# Side-chain changes in an antibody Fv designed against Burkholderia Gp64

The starting design is an antibody Fv modelled against Gp64 from Burkholderia, of which the sequence used here may represent a single domain.

Target sequence: MSAITDRFEAVDKSGNKYNVVVRQDVIDTSTFAEQSSELGLKEFRLSNGEPLNRVSENVFRLVRSGIEITKV

Starting design: VH: QVQLVQSGAEVKKPGASVKVSCKASGYTDTDYYMNWVRQAPRQGLEWMGMIDFENGRTRYAQKFKDRVTMTRDTSTSTVYMELSSLRSEDTAVYYCARQSIYIQDTNSFYWGQGTLVTVSS VL: DIVMTQTPLSLSVTPGQPASISCRSSESVLYRNEYSLLYWYLHKPGQPPQLLIYLASYRASGVPDRFSGSGSGTDFTLKISRVEAEDVGVYYCMQSLRTPYTFGGGTKVEIK

Folding the sequences together gives this model.
């Protein structure tokens, strides 16, 4: 299962605004063992569900259009 | 830009231990796993284990779990891999490889320069 | 463990000609029915492995568009549309769905 763990706003170079969500896999810690733990992978998406490619710490690229957006 | 710099080559005798360091530079978050992968002469790549840099939790390949220890030092952005009870078969180049916790990342894996460890009697 | 089988073991390619490398996993490497956790590397002696393709089909930062990846689940292909001298080395596929991470046996690419 994944859950939204963060939200933030980003802008492209034309000033258009985007709402970004961070999703992370939820790991049931009651069964967690140090050597057998599941990875808690994260992903960035627009609020409309479109995946984002992380380019750098604060820069993302829309996977389909290639537009770059920067966290405000 | 993240850069990984590993400690220098080592020559060890059978039965000794080796500790290889991997220092990350560049300002990044702590949301990554550091993997260790080795390559023996004329062989393929072999995953040894990983450490979650944020919390220090480790996962080791079964082949190495009794001999390998991975640790990290958050103040210096450095991870360590220690391999004990060395044998000649452990002669290899050892790589650290930073894995982004983010599934879609243009730099999802980034590798250090490698450290040659030679085990000979 | 997920076994990664890579073919061919070697290729000898005339400069400017295409090359194709196959990678097959013993189990699906599909994560949440959405992402194939499959990676392609180029490894030149004396240098670290260089990431070429992540998630089966996305080019890593700085990788020329003559490299492309395709496939999903268990069957994956790396293509080089026009091989150049700088492309010489050993290519590896890797899966990261489950630990231990496992690599294909490698494909040596040479210019003839």

Residues are numbered sequentially along each chain, without an antibody numbering scheme. All structures and effects described here come from computational prediction, and real binding may differ.

The heavy-chain CDR-H3 loop lies between two stretches of the target. Its I101 and I103 form backbone hydrogen bonds with target K42, and its Q104 and T106 do so with target R54. Heavy-chain Y102 rests against target K42, F44 and R54. Heavy-chain D31 forms a salt bridge with target K42, while heavy-chain D29 and D105 pair with target R54. Alongside, light-chain CDR-L1 meets target D25, L41, E43 and R45.

Each variant is compared with the reference, the best design up to that point, which is initially the starting design.

## Heavy-chain I to L at position 101

Changing I to L at position 101, in CDR-H3, is predicted to boost binding. The isoleucine lies against target G40, L41 and K42, whereas the leucine retains only the backbone hydrogen bond with K42. Elsewhere, heavy-chain Y27 gains contact with target R54 and S56. Since local packing decreases, the benefit may come from the loops settling differently once the side chain branches farther from the backbone. L101 is carried forward.

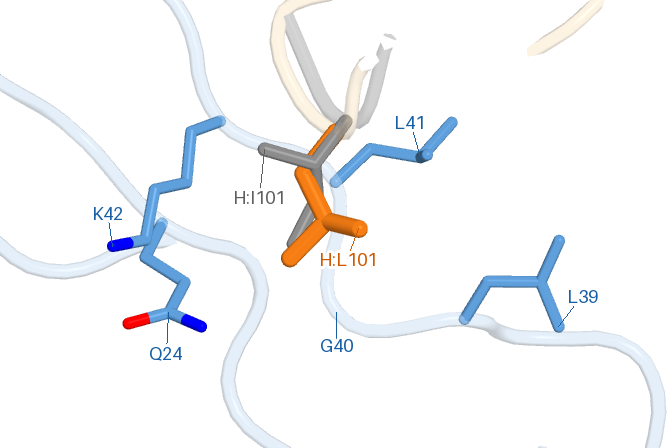
Heavy-chain I (gray) to L (orange) at position 101, with target Q24, L39, G40, L41 and K42 in blue. Here and below, any dashes link polar atoms that lie close in one sampled model; the text goes by what most predictions agree on, which may be fewer bonds.

## Heavy-chain S to R at position 100

Changing S to R at position 100, in CDR-H3, is predicted to diminish binding sharply. The small serine only grazes target R54, but the arginine brings a positive charge close to it. Heavy-chain Y27 and R98 also lose their proximity to that target residue, suggesting that repulsion and bulk disturb its surroundings. The reference keeps S100.

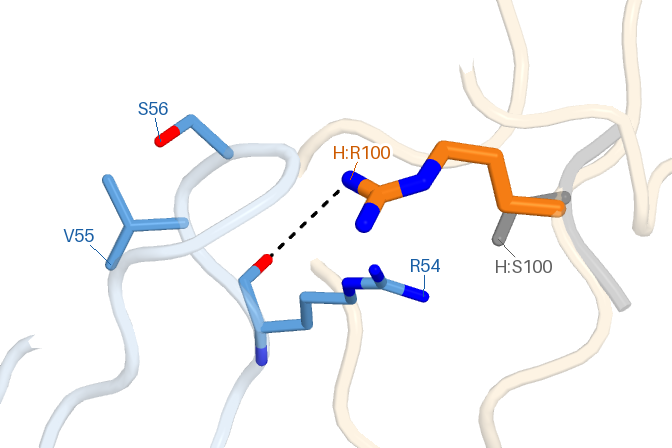
Heavy-chain S to R at position 100, with target R54, V55 and S56.

## Heavy-chain Q to L at position 104

With Q changed to L at position 104 of CDR-H3, a boost in binding is predicted. The leucine preserves the glutamine's contact with target N53 and its backbone bond with target R54, and it also reaches target L52. Heavy-chain D105 gains a backbone hydrogen bond to target N53. Nonpolar contact between the leucines plausibly helps outweigh the loss of contacts from heavy-chain Y27 to target R54 and from light-chain Y35 to target E43. L104 joins L101 in the reference.

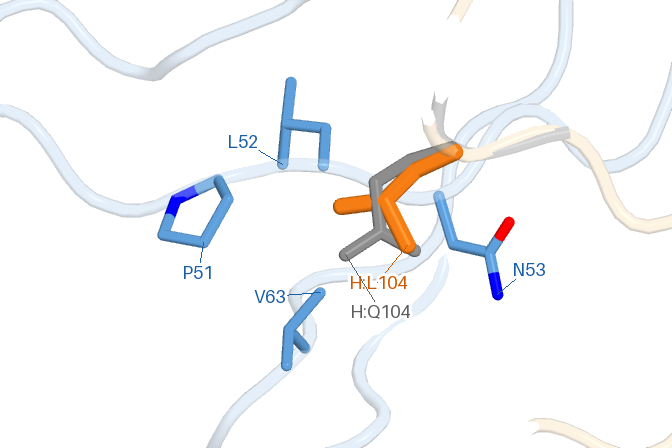
Heavy-chain Q to L at position 104, with target P51, L52, N53 and V63.

## Heavy-chain D to A at position 105

The change from D to A at position 105, in CDR-H3, is predicted to diminish binding greatly. The aspartate lies against target R54 and forms a salt bridge with it, while the alanine makes no lasting target contact. Neighbouring loop residues pick up contacts, but heavy-chain T28, D31 and M50 lose others. Removing a negative partner for target R54 is the likeliest cause, and D105 is retained.

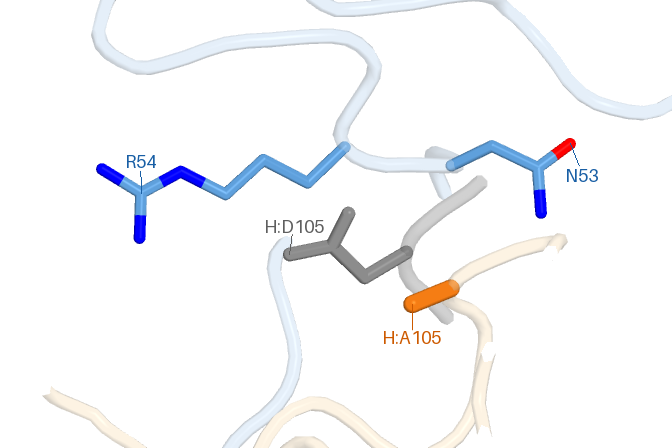
Heavy-chain D to A at position 105, with target N53 and R54.

## Heavy-chain F to W at position 109

Changing F to W at position 109 leaves predicted binding about the same. Neither aromatic side chain steadily touches the target from this end of CDR-H3, which probably explains why the larger ring matters little. The reference keeps F109.

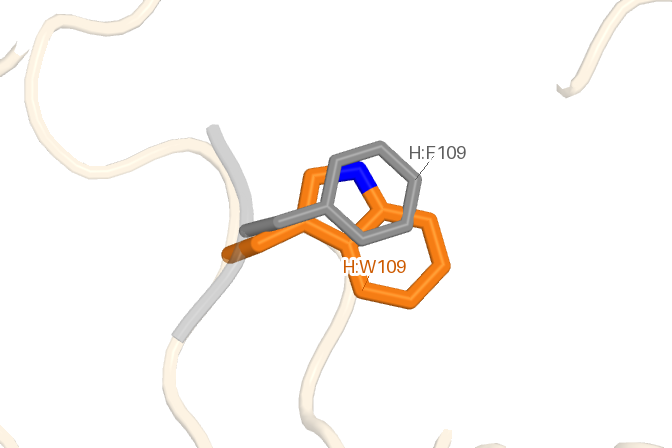
Heavy-chain F to W at position 109, with no target residue near enough to be drawn.

## Heavy-chain R to K at position 59

Binding is expected to be essentially unchanged by R to K at position 59, in CDR-H2. In the reference, the arginine lies against target E38, forms a salt bridge with it and hydrogen-bonds to its backbone. The lysine keeps only the salt bridge, so the other interactions appear dispensable. R59 stays.

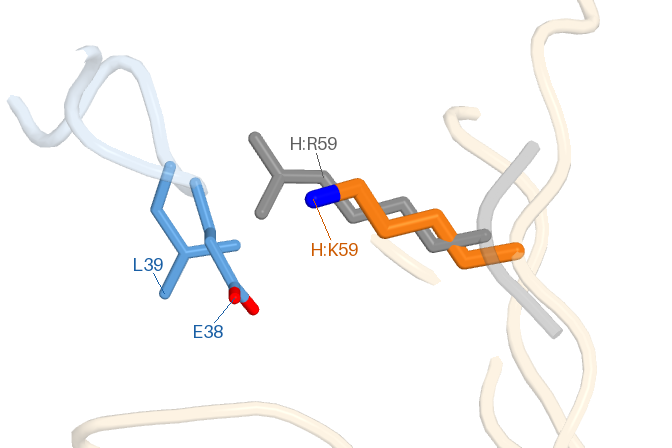
Heavy-chain R to K at position 59, with target E38 and L39.

## Heavy-chain T to P at position 106

Changing T to P at position 106, in CDR-H3, is predicted to diminish binding severely. The threonine makes hydrogen bonds along target N53, R54 and V55, including a backbone pairing with R54. The proline merely rests against target N53. Proline has no amide hydrogen to donate and restricts backbone geometry, either of which could break the pairing. Hydrogen bonds gained by heavy-chain L104 and light-chain Y35 evidently do not compensate, and the change is dropped.

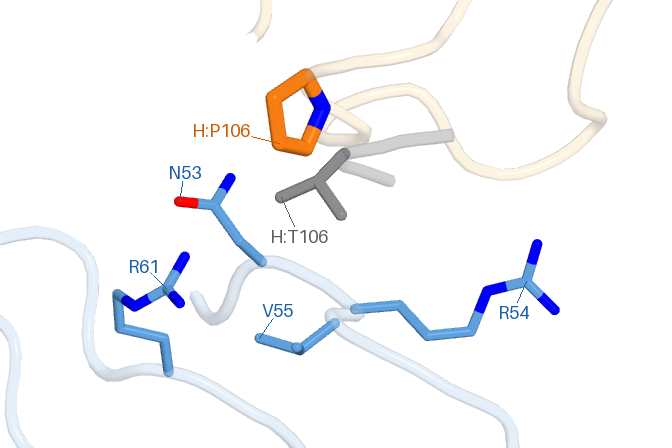
Heavy-chain T to P at position 106, with target N53, R54, V55 and R61.

## Heavy-chain I to D at position 103

Predicted binding is greatly diminished by I to D at position 103, in CDR-H3. The isoleucine sits against target L41 and pairs its backbone with target K42. The variant cannot be placed reliably on the target, so its contacts are unknown. One reasonable inference is that a carboxylate is poorly suited to a site beside the target's nonpolar L41 and acidic E43. I103 is retained.

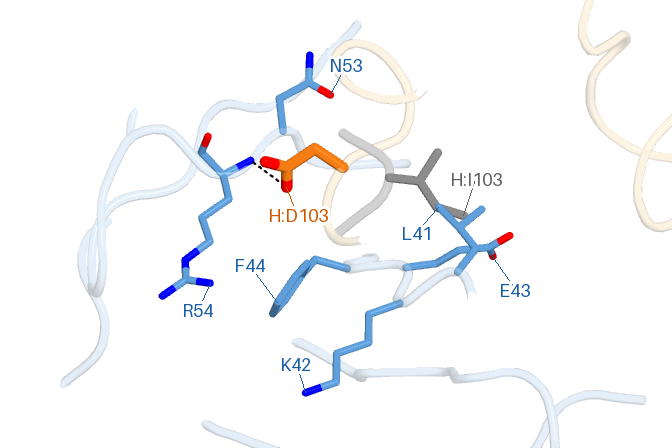
Heavy-chain I to D at position 103, with target L41, K42, E43, F44, N53 and R54.

## Heavy-chain I to W at position 103

Changing I to W at position 103 is predicted to diminish binding. The tryptophan keeps the contact with target L41 and the backbone bond with target K42, and adds a hydrogen bond to target E43. Heavy-chain L104 and T106 gain contacts with target N53, but heavy-chain T28, M50 and S100 lose contacts, and light-chain R32 comes near the similarly charged target R45. The large ring may fit only by shifting the wider interface. The reference keeps I103.

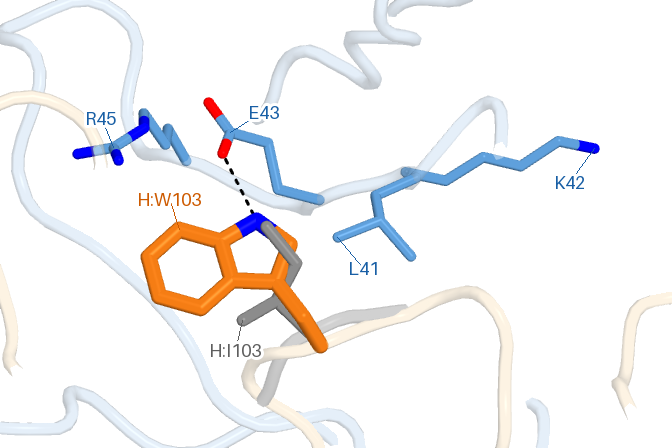
Heavy-chain I to W at position 103, with target L41, K42, E43 and R45.

## Heavy-chain L to D at position 101

The change from L to D at position 101 is predicted to diminish binding steeply. The leucine pairs its backbone with target K42, whereas the aspartate variant yields no trustworthy arrangement of the complex to inspect. Aspartate is costly to shield from water and tends to disfavor extended backbones, which may explain why isoleucine and leucine both serve better. L101 stays.

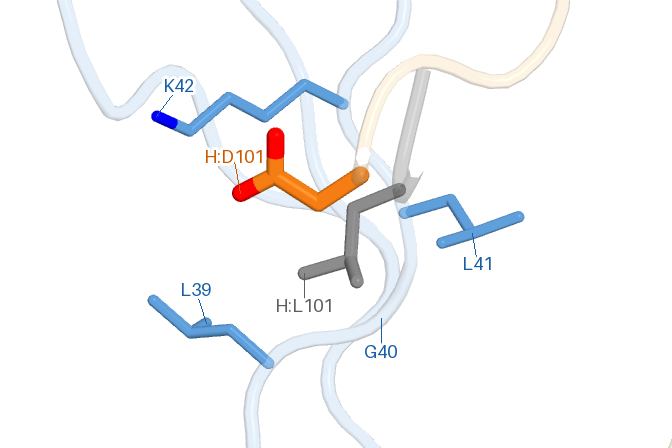
Heavy-chain L to D at position 101, with target L39, G40, L41 and K42.

## Heavy-chain Y to I at position 27

Little difference in binding is predicted for Y to I at position 27, in CDR-H1. In this reference the tyrosine only brushes target E57, and the isoleucine has no persistent contact, so there seems to be little to lose. The change is not adopted.

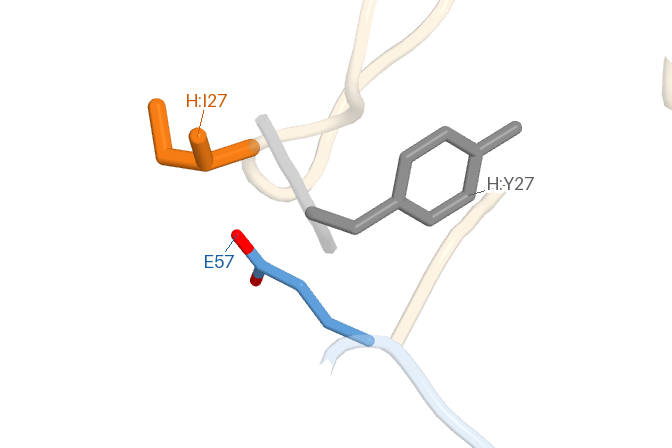
Heavy-chain Y to I at position 27, with target E57.

## Heavy-chain T to W at position 106

Changing T to W at position 106 leaves predicted binding roughly level. The tryptophan keeps the backbone pairing with target R54 and the contact with target V55, but gives up the threonine's other hydrogen bonds. Light-chain L97 gains a backbone bond with target S36. Set beside the proline variant, this suggests that the position tolerates bulk provided its backbone can still pair. The reference is unchanged.

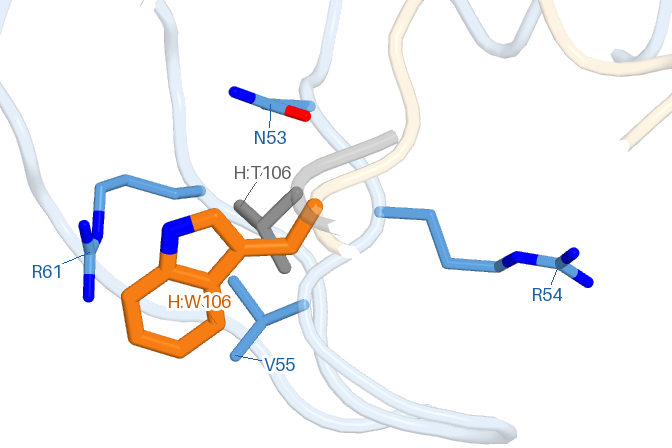
Heavy-chain T to W at position 106, with target N53, R54, V55 and R61.

## Heavy-chain R to Q at position 98

Changing R to Q at position 98, at the base of CDR-H3, is predicted to diminish binding strongly. The arginine sits near the similarly charged target R54, and the glutamine has no stable target contact. Relief of repulsion ought to help, so the direct contacts do not explain the result. Hydrogen bonds from heavy-chain T28 to target E57 and from heavy-chain S100 to target R54 also disappear, hinting that the arginine supports the shape of the loops. R98 is retained.

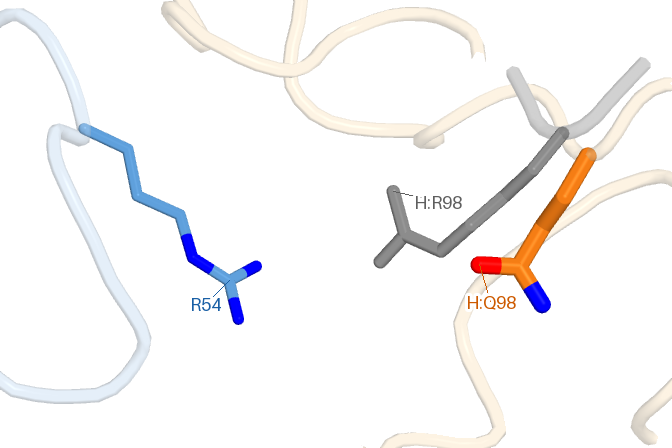
Heavy-chain R to Q at position 98, with target R54.

## Heavy-chain N to H at position 107

Predicted binding hardly moves with N to H at position 107, in CDR-H3. The asparagine makes glancing contact with target V55, and the histidine hydrogen-bonds to that residue's backbone. Meanwhile, heavy-chain R59 loses its packing against target E38. These effects may be small or may cancel, and N107 stays.

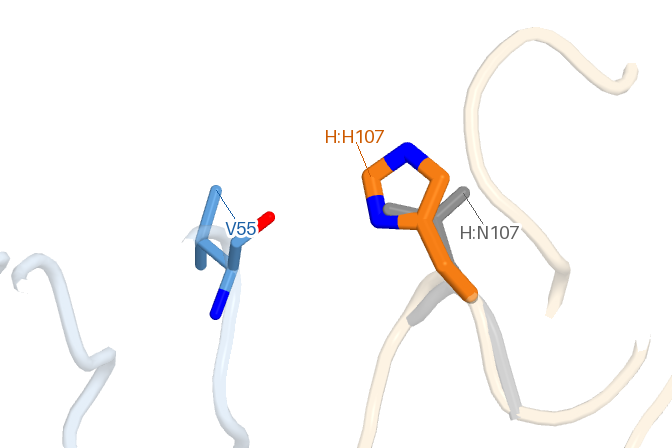
Heavy-chain N to H at position 107, with target V55.

## Heavy-chain T to E at position 106

The change from T to E at position 106 is predicted to boost binding. Like tryptophan, the glutamate preserves the backbone pairing with target R54 and the contact with target V55 while shedding the threonine's other hydrogen bonds. It also forms a salt bridge with target R61, which no other residue tried here does and which is the likeliest source of the gain. Elsewhere, heavy-chain Y27 and T28 gain hydrogen bonds with target E57, while heavy-chain Y33 and M50 lose contacts with target L39. E106 enters the reference.

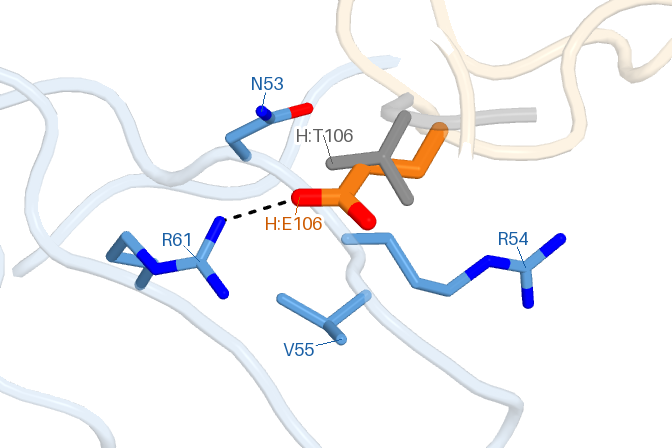
Heavy-chain T to E at position 106, with target N53, R54, V55 and R61.

## Heavy-chain E to D at position 54

No appreciable effect on binding is predicted for E to D at position 54 of the heavy chain. This CDR-H2 side chain becomes shorter but keeps its charge, and neither form engages the target consistently. The reference keeps the glutamate.

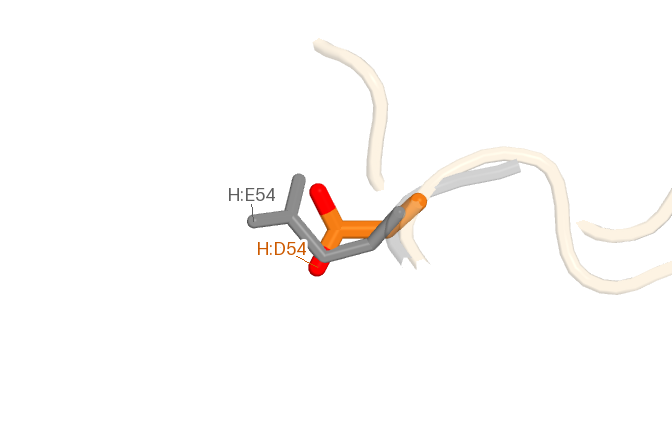
Heavy-chain E to D at position 54, with no target residue near enough to be drawn.

## Light-chain Y to V at position 35

Changing Y to V at position 35, in CDR-L1, leaves expected binding much as it is. Although the tyrosine hydrogen-bonds to target E43 and R45 in the starting design, in this reference it only skims target P51. The valine makes no sustained contact, so the ring appears to contribute little in this setting. Y35 stays.

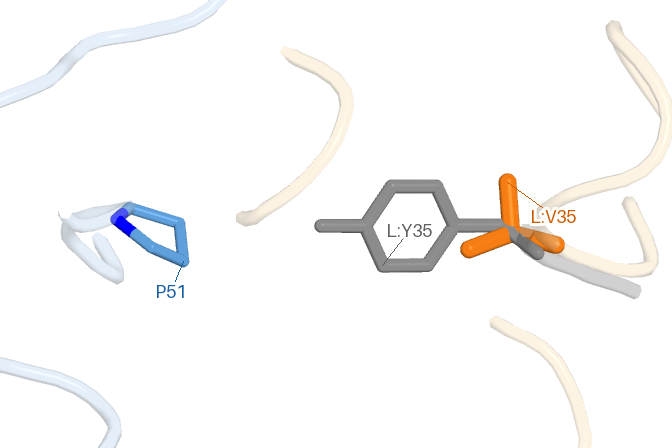
Light-chain Y to V at position 35, with target P51.

## The design combining heavy-chain L101, L104 and E106

The best design overall carries three heavy-chain changes: I to L at position 101, Q to L at position 104 and T to E at position 106. Together they are predicted to boost binding greatly over the starting design, and the interface is modelled with confidence.

Final design: VH: QVQLVQSGAEVKKPGASVKVSCKASGYTDTDYYMNWVRQAPRQGLEWMGMIDFENGRTRYAQKFKDRVTMTRDTSTSTVYMELSSLRSEDTAVYYCARQSLYILDENSFYWGQGTLVTVSS VL: DIVMTQTPLSLSVTPGQPASISCRSSESVLYRNEYSLLYWYLHKPGQPPQLLIYLASYRASGVPDRFSGSGSGTDFTLKISRVEAEDVGVYYCMQSLRTPYTFGGGTKVEIK

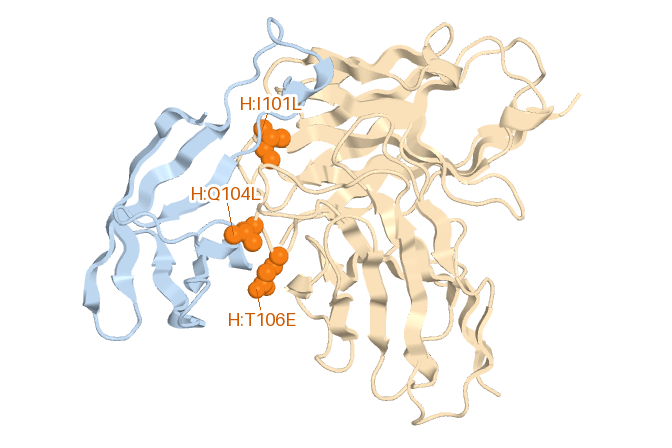
The whole final complex, with the target in pale blue, the binder in pale orange and the side chains that differ from the start as orange spheres.

## What the predictions favor against Gp64

The predictions favor a heavy-chain CDR-H3 that pairs its backbone with the target's strands, through positions 101 and 103 at target K42 and positions 104 and 106 at target R54. Medium-sized aliphatic side chains suit much of this stretch: leucine at 101, isoleucine at 103 against target L41, and leucine at 104 against target L52. Heavy-chain Y102 provides aromatic contact in both the starting and final designs, although no variant tests it.

Acidic side chains are favored opposite the target's arginines, with heavy-chain D105 at target R54 and heavy-chain E106 at target R61. Heavy-chain D29 and D31 and light-chain R32 and E34 supply further salt bridges, also untested. Heavy-chain R98 is best kept despite its apparently unfavorable charge.

The heavy-chain changes to avoid are aspartate at 101 or 103, tryptophan at 103, arginine at 100, alanine at 105, proline at 106 and glutamine at 98. The changes tried at heavy-chain 27, 54, 59, 107 and 109 and at light-chain 35 make little predicted difference. What the predictions chiefly favor is an intact backbone pairing along CDR-H3, with side chains matched to the nonpolar and basic target residues beside it.